The starting design is an antibody Fv set against a cation transporter from Gammaproteobacteria, possibly just one domain of that protein. Its heavy chain (HC) lies mostly over the target's strands and neighboring loops, while its light chain (LC) faces a helix rich in charged residues. All structures and binding effects here are model predictions, so experiments might show something different.

Target: MTEITVNGMTCTSCATHVKDALEKIPGVNAAVVSYPESRAQVMADTAVSHNQLLAAIAALGYQGSIRVGEFKDEPKIRDALECAGVHIALIGSGG

Starting design: VH: QVQLVQSGAEVKKPGASVKVSCKASGYTISNRKIHWVRQAPGQGLEWIGEFVAFFDYTNYNEKFKSKATMTVDTSTNTAYMELSSLRSEDTAVYYCASGSRGLDGELTYYWGQGTLVTVSS VL: DIQMTQSPSSLSASVGDRVTITCSASSSVDDIYWYQQKPGKAPKLLIYDTSKLASGVPSRFSGSGSGTDYTFTISSLQPEDIATYYCQQDDDYPWTFGQGTKVEIK

This is the structural model for those sequences.
């Protein structure tokens, strides 16, 4: 199990897209992404590298870092309307 | 090989509760995302919710939040869904399902065979 | 909630015919999934990530589309393809399915 801090998400829709991107990585069994906690939890085969997970997050325009020990980040809270607008634009251009 | 085997059909009266089981073999259910889906007779599919026991994570469709409770027993590798305050509109086949993406990138979904819950007065 | 609308709701075609089912989302989604359900059976995943065939699924099945408009095609209908077909989105919660398309043989 791998825990990742995900900065730059602004709503639950952003978290759903991060979850979808992670779950499309070969060997990922499950991903749970929390916008309020700026956190992704990933259950994956041991062959899946941390770099693969971080690259998927970066491709969506967010910043990921692997959590170690009792690491705590201040939560980032943004308007749900802004996330919906920004996310739609990124999805259209990326895919 | 992965299998999801569900408990047998149930007949209940309105107001009763029912607990449907979904026993997994071929993988550990607690570290997988498990979905519950229902299908009323002659109707389409309706998502009830998902959970991952290892992360202590549940996500219910708002329509079912006061109706359904999803749990797991890790010692028996079995997921459960309890439906409370049954009404005739809850008559449906209830499915558990779990997907995984292999190292080859292929998505596989495993479905239980379904459990018919009939609610009649 | 994202509504998924399938068309047609039912169809009848001959063996060997090309069958096309459409799925329209009420708002843009990244990918959709197609399921086959035969009477008395659980749904079976046929197409994932819009266009990728699930393991063991015959190549006569295909999917395409983007945004709000998606298409599922059976290039040459076979007798064993009698079933109801559902599209599904997982882009936003709750997961939603199309109402289904029942396919029958003339």
């Amino acid at each position: 199990m791998t825990e990742i801090t995900v900065n730059g998400m602004t709503c639950t829709s952003c978290a759903t897209h991060v979850k979808d991107a992670l779950e499309k990585i070969p060997g990922v069994n499950a991903a749970v992404v929390s916008y309020p906690e700026s956190r992704a939890q990933v259950m994956a085969d041991t062959a899946v590298s941390h770099n693969q997970l971080l690259a998927a997050i970066a491709a969506l325009g967010y910043q990921g870092s692997i959590r170690v020990g009792e690491f705590k980040d201040e939560p980032k809270i943004r308007d749900a309307l802004e996330c919906a607008g920004v996310h739609i634009a990124l999805i259209g251009s990326g895919g | 090989q992965v299998q999801l085997v569900q408990s047998g059909a149930e007949v209940k009266k309105p107001g009763a509760s029912v607990k449907v089981s979904c026993k997994a073999s071929g993988y550990t259910i607690s570290n997988r995302k498990i979905h519950w889906v229902r299908q009323a007779p002659g109707q389409g599919l309706e998502w009830i919710g998902e959970f991952v026991a290892f992360f202590d994570y549940t996500n219910y469709n708002e329509k079912f939040k006061s109706k359904a409770t999803m749990t797991v027993d890790t010692s028996t590798n079995t997921a459960y869904m309890e439906l409370s305050s049954l009404r005739s509109e809850d008559t449906a086949v209830y499915y558990c399902a779990s997907g995984s993406r292999g190292l080859d990138g292929e998505l596989t979904y495993y479905w239980g065979q379904g459990t018919l819950v009939t609610v009649s007065s | 909630d994202i509504q998924m609308t399938q068309s047609p709701s039912s169809l009848s075609a001959s063996v060997g015919d090309r069958v096309t089912i459409t799925c329209s989302a009420s708002s843009s989604v990244d990918d959709i999934y197609w399921y086959q359900q035969k009477p008395g059976k659980a749904p079976k995943l046929l197409i994932y990530d819009t266009s990728k065939l699930a393991s063991g699924v015959p190549s006569r099945f295909s999917g395409s589309g983007s945004g709000t408009d998606y298409t599922f095609t059976i290039s040459s209908l076979q007798p064993e393809d009698i079933a109801t077909y559902y599209c599904q989105q997982d882009d936003d919660y709750p997961w939603t399915f199309g109402q289904g398309t029942k396919v029958e043989i003339k």

Numbering runs sequentially along each chain, with no antibody scheme applied. HC F54 and F55 rest against target M1 and M43, HC K33 forms a salt bridge with target E23, and the backbone of HC R101 and G102 hydrogen-bonds to target G27. Along the helix, LC D31 pairs with target K24. Each variant is compared with the parent, meaning the best design so far.

The first variant is HC F55L + LC D90P + LC W95Y. HC F55 touches target M1, V32, Q41, V42 and M43, LC D90 sits near the like charge of target D20, and LC W95 has no steady contact. The result is a predicted gain, and this becomes the parent. The leucine still covers target V32, Q41 and M43, the proline removes a negative charge, and the tyrosine hydrogen-bonds to target K19. Less repulsion and the new bond may both help, though their effects cannot be separated.

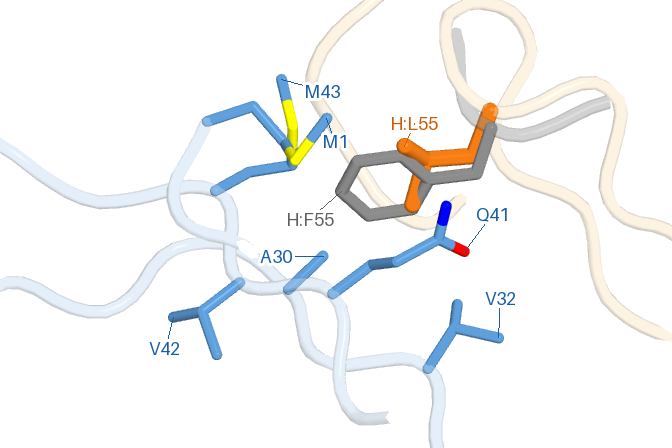
HC F55L is shown with the old side chain in gray, the new one in orange, and target residues including M1, V32, Q41 and M43 in blue. Only one of the repeated predictions is pictured each time, with dashes for its possible hydrogen bonds; the text goes by what most predictions agree on, which may be fewer bonds.

Next comes HC Y57H + HC R101T + LC D30R. HC Y57 leans on target V32, HC R101 runs along target E23 to G27, and LC D30 lies near target D20. The combination is computed to be unfavorable. The histidine keeps its contact and the new arginine reaches target H17, while the threonine retains both hydrogen bonds but lets go of target P26. Thinner packing around that loop could contribute.

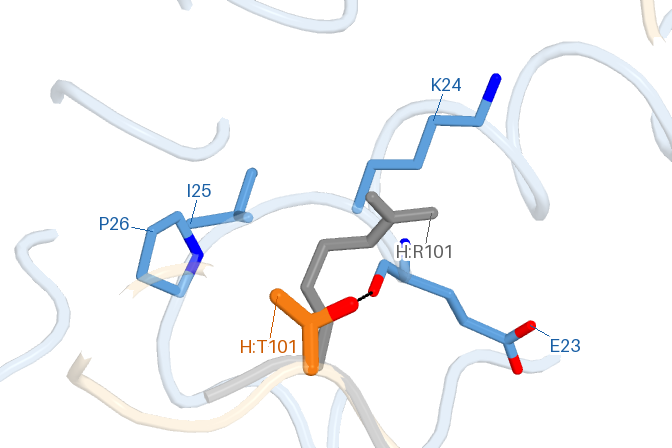
HC R101T appears beside target E23, K24, I25 and P26, with the old binder overlaid on the new pose.

LC D91S replaces an aspartate that sits close to target D20. It brings a predicted gain and is carried forward. The serine hydrogen-bonds to target D20, and its backbone bonds to target K19. The likely explanation is that a small neutral hydroxyl can partner a carboxylate that the aspartate repelled.

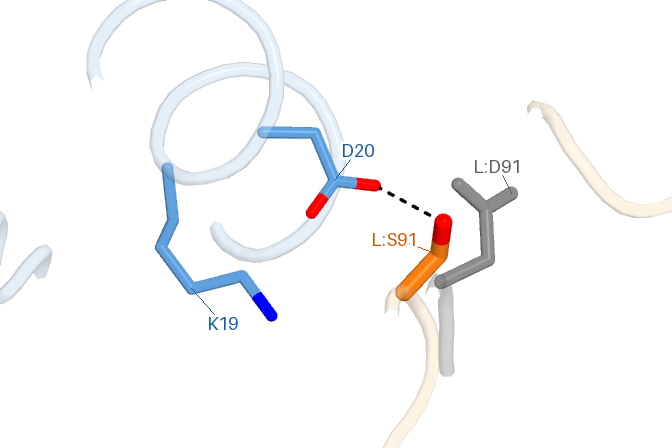
LC D91S is shown with target K19 and D20.

In HC R32S + LC D31E + LC Y93D, the outgoing arginine hydrogen-bonds to target N29, the aspartate pairs with target K24, and the tyrosine lies against target T16 and K19. A predicted loss follows. Glutamate preserves the salt bridge, but neither HC S32 nor LC D93 holds a steady contact, suggesting that these shorter side chains fall short of their former partners.

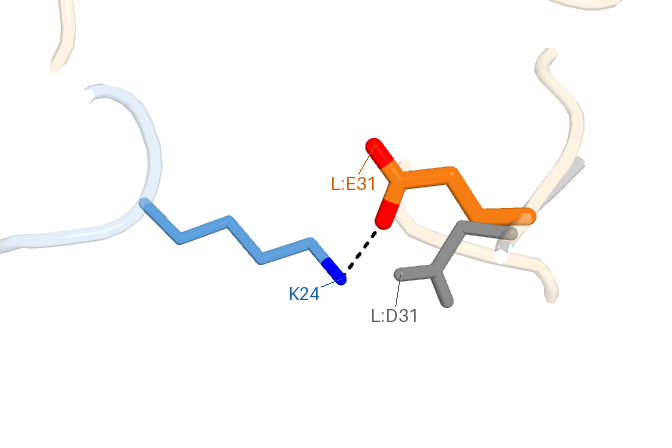
LC D31E is drawn next to target K24.

HC F54L + HC R101N + LC D31L alters the ring on target M1 and M43, the arginine along target E23 to G27, and the acid paired with target K24. This is computed to be strongly unfavorable. No reliable binding pose emerges, so the new contacts are unknown. Leucine cannot form a salt bridge, but any of the substitutions could be responsible.

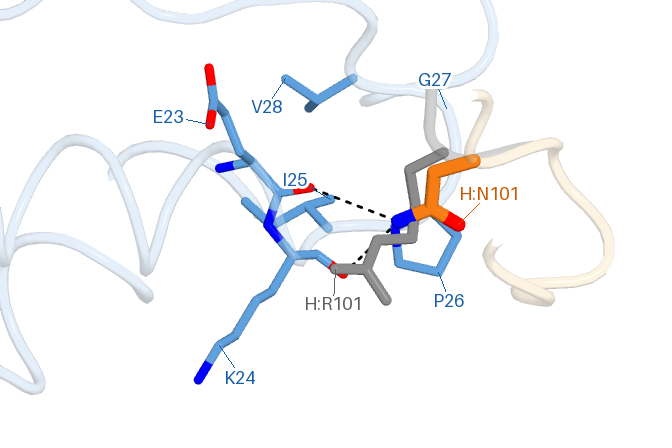
HC R101N is shown with the target stretch from E23 to V28.

LC D49W puts a large ring in place of an aspartate that only grazes target K24. The predicted loss is large. Tryptophan does pack against that lysine, but elsewhere HC F54 loses target M1, HC L103 loses target G27, and HC R101 switches its hydrogen bond from the backbone of target E23 to that of K24. The added bulk may shift the whole Fv, and removing an acid near a lysine may add to the cost.

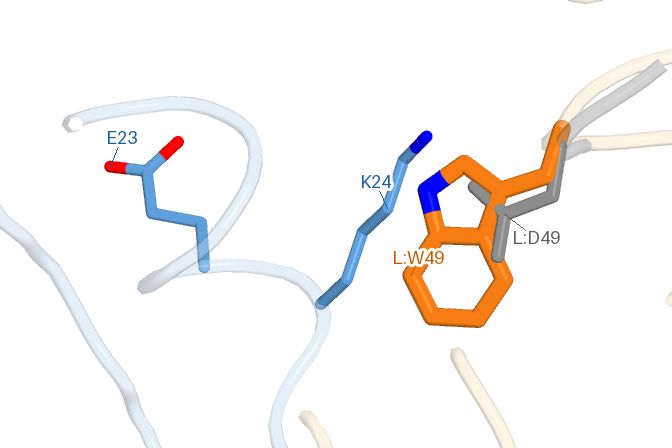
LC D49W appears alongside target E23 and K24.

Another variant combines HC K33V + LC P90Y + LC Y93W. Besides pairing with target E23, HC K33 touches target A30 and bonds to the backbone of A31. LC P90 brushes target K19 and D20, and LC Y93 rests on target T16 and K19. Together the substitutions are computed to be highly unfavorable. Valine keeps only target A30, tryptophan keeps only target T16, and the new tyrosine makes little contact. Losing the lysine's polar bonds plausibly matters, even though a salt bridge appears between HC E50 and target K19.

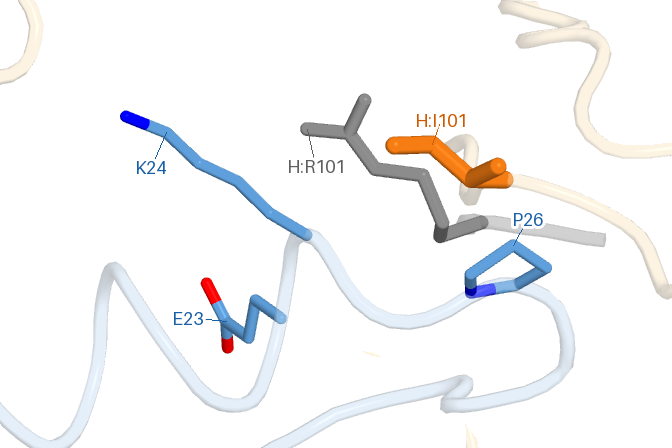
HC R101I is shown with target E23, K24 and P26, with the old binder overlaid on the new pose.

The order of these last entries needs one addition: between LC D49W and that combination comes HC R101I, made on the same parent. The arginine bonds to the backbone of target E23 and lies along target K24, I25 and P26. Replacing it gives a predicted loss. Isoleucine keeps target K24, P26 and the backbone bond to G27, but offers no side-chain hydrogen bond, and LC S91 and Y93 lose contacts with target K19. Arginine's long, flexible chain may suit this loop better than a short, branched one.

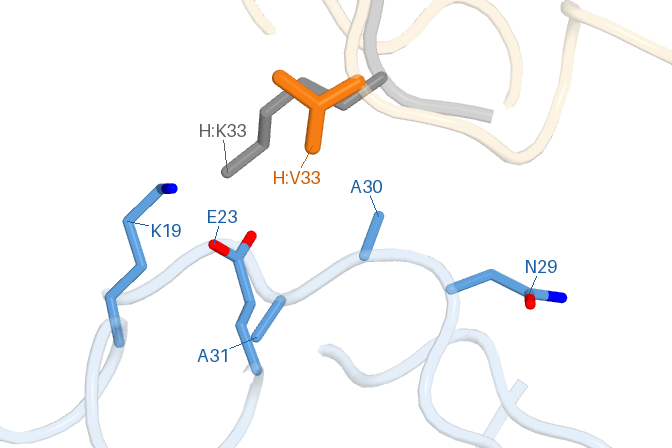
HC K33V, from the combination above, is drawn among target K19, E23, N29, A30 and A31.

LC D30Q + LC D49K + LC Y93G changes the acid near target D20, the acid skimming target K24, and the ring on target T16 and K19. The outcome is a large predicted loss, and the complex cannot be placed with confidence. A lysine near target K24 might be repelled, and glycine offers nothing to replace the ring, but these are inferences from chemistry alone.

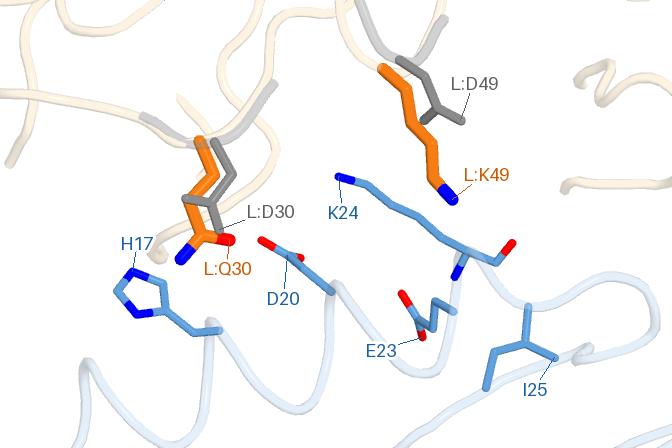
LC D49K and LC D30Q are shown near target H17, D20, E23 and K24, with the variant overlaid on the parent's pose.

With HC L103N + LC D31N + LC Y93H, the residues replaced are a leucine nestled against target G27, D45 and A47, the partner of target K24, and the tyrosine on the target helix. The variant is computed to be very unfavorable. Both asparagines make only glancing contact, and the histidine makes none that lasts. The backbone bonds from HC R101 and G102 to target G27 also vanish, which hints that the leucine helps seat its loop.

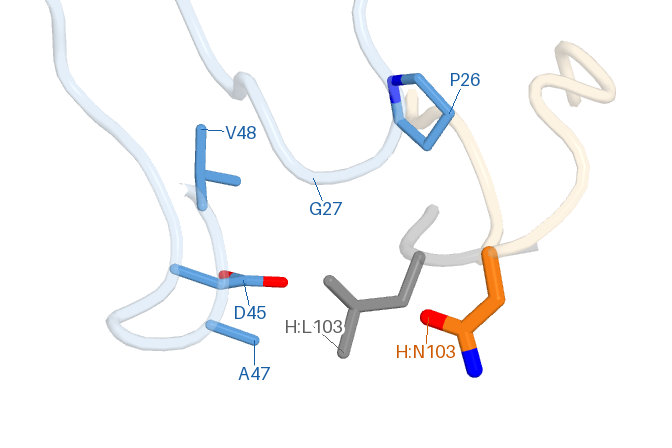
HC L103N appears with target P26, G27, D45, A47 and V48.

HC G105E + LC D49Q involves residues at the fringe, with the glycine just reaching target P26 and the aspartate just reaching target K24. A large predicted loss results, with no dependable pose to inspect. The parent's light contacts do not explain it. The HC loop may need glycine's flexibility, or the charge of LC D49 may matter at a distance.

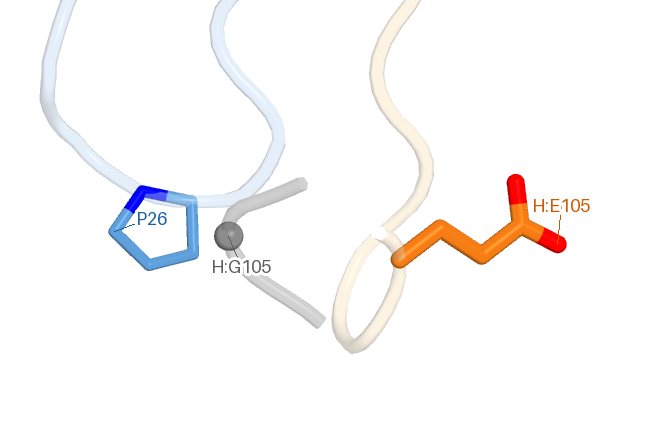
HC G105E is drawn near target P26, with the variant overlaid on the parent's pose.

LC D30S + LC D92L removes one acid near target D20 and another that skims target T16 and H17. Predicted binding is essentially unchanged, and the parent stays. The leucine settles against target H17, while the serine hardly reaches target D20 or K24. Removing a like charge apparently does not guarantee a benefit.

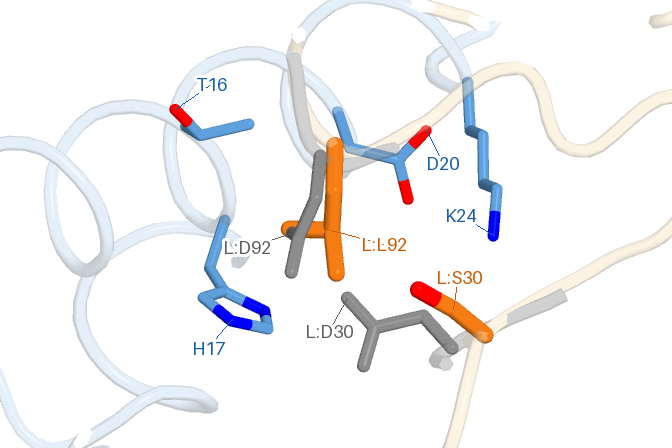
LC D30S and LC D92L are shown with target T16, H17, D20 and K24.

In HC N31V + HC R32E + HC L103N, the original asparagine lightly touches target N29 and M43, the arginine bonds to target N29, and the leucine sits against target G27, D45 and A47. This set is computed to be strongly unfavorable, and its pose is uncertain. Both variants containing HC L103N fare badly, consistent with a need for nonpolar packing there, though neither isolates it and the charge reversal could also hurt.

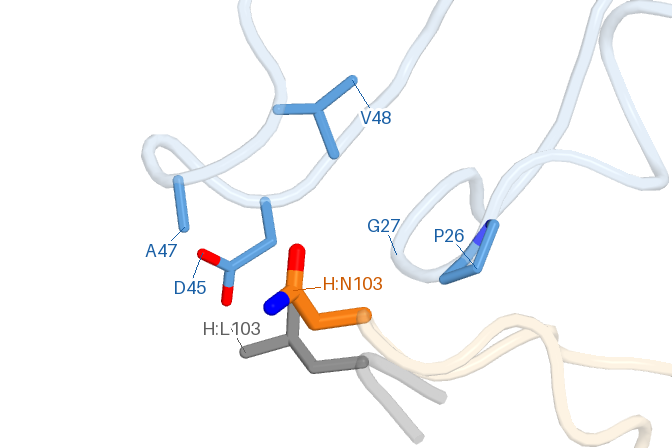
HC L103N is shown near target G27, D45 and A47, with the variant overlaid on the parent's pose.

HC K33F exchanges the lysine that bonds to target E23 and the backbone of A31 for an aromatic ring. It produces a predicted loss. Phenylalanine packs against target K19, A30, A31 and V32 but can make neither polar bond. As with valine at this position, nonpolar contact seems a poor substitute for the charged amine.

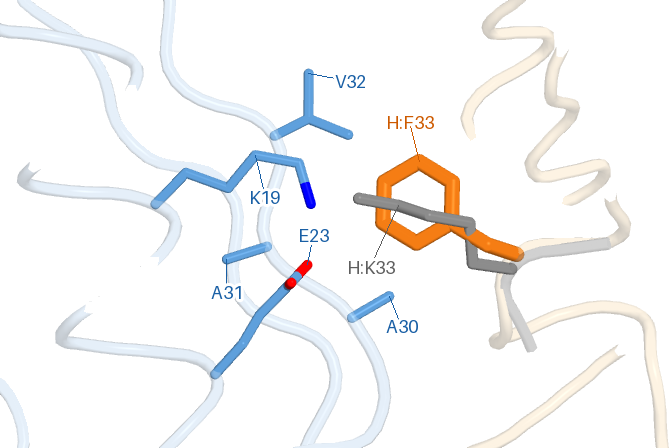
HC K33F appears among target K19, E23, A30, A31 and V32, with the old binder overlaid on the new pose.

HC T108K + LC K52N changes two residues with no steady target contact. The pair is computed to be favorable and is kept. Neither new side chain engages the target, and HC R101 even loses its bond to the backbone of target E23, so the contacts do not explain this result.

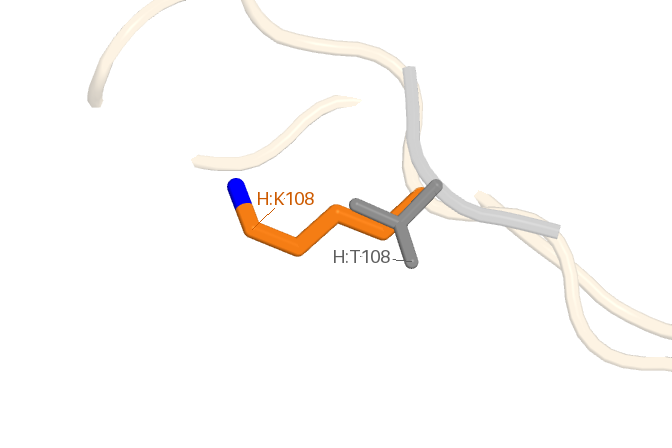
HC T108K is shown with the old binder overlaid on the new pose and no target residue near enough to draw.

That variant is the best overall, carrying HC F55L + T108K and LC K52N + D90P + D91S + W95Y. It shows a large predicted gain over the start, with a confidently modelled interface.

Final design: VH: QVQLVQSGAEVKKPGASVKVSCKASGYTISNRKIHWVRQAPGQGLEWIGEFVAFLDYTNYNEKFKSKATMTVDTSTNTAYMELSSLRSEDTAVYYCASGSRGLDGELKYYWGQGTLVTVSS VL: DIQMTQSPSSLSASVGDRVTITCSASSSVDDIYWYQQKPGKAPKLLIYDTSNLASGVPSRFSGSGSGTDYTFTISSLQPEDIATYYCQQPSDYPYTFGQGTKVEIK

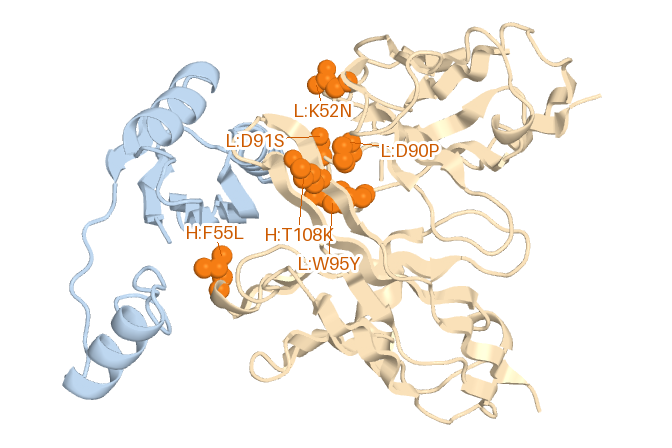
The whole final complex has the target in pale blue, the binder in pale orange, and side chains that differ from the start as orange spheres.

Along this target's helix, the predictions favor matched polar partners: lysine at HC 33 for target E23, an acid at LC 31 for target K24, and serine rather than aspartate at LC 91 for target D20. The best design also has a neutral residue at LC 90 and tyrosines at LC 93 and 95 beside target K19, although those positions change only in combinations.

Over the strands and loops, the predictions favor nonpolar side chains at HC 54 and 55 against target M1 and M43, and arginine at HC 32 beside target N29. They also favor an HC loop whose backbone bonds to target G27, with arginine at 101 and probably leucine at 103. The changes to avoid are trading HC K33 for a hydrophobic residue, shortening HC R101, and replacing LC D49, particularly with a bulky ring, however slight its contact looks.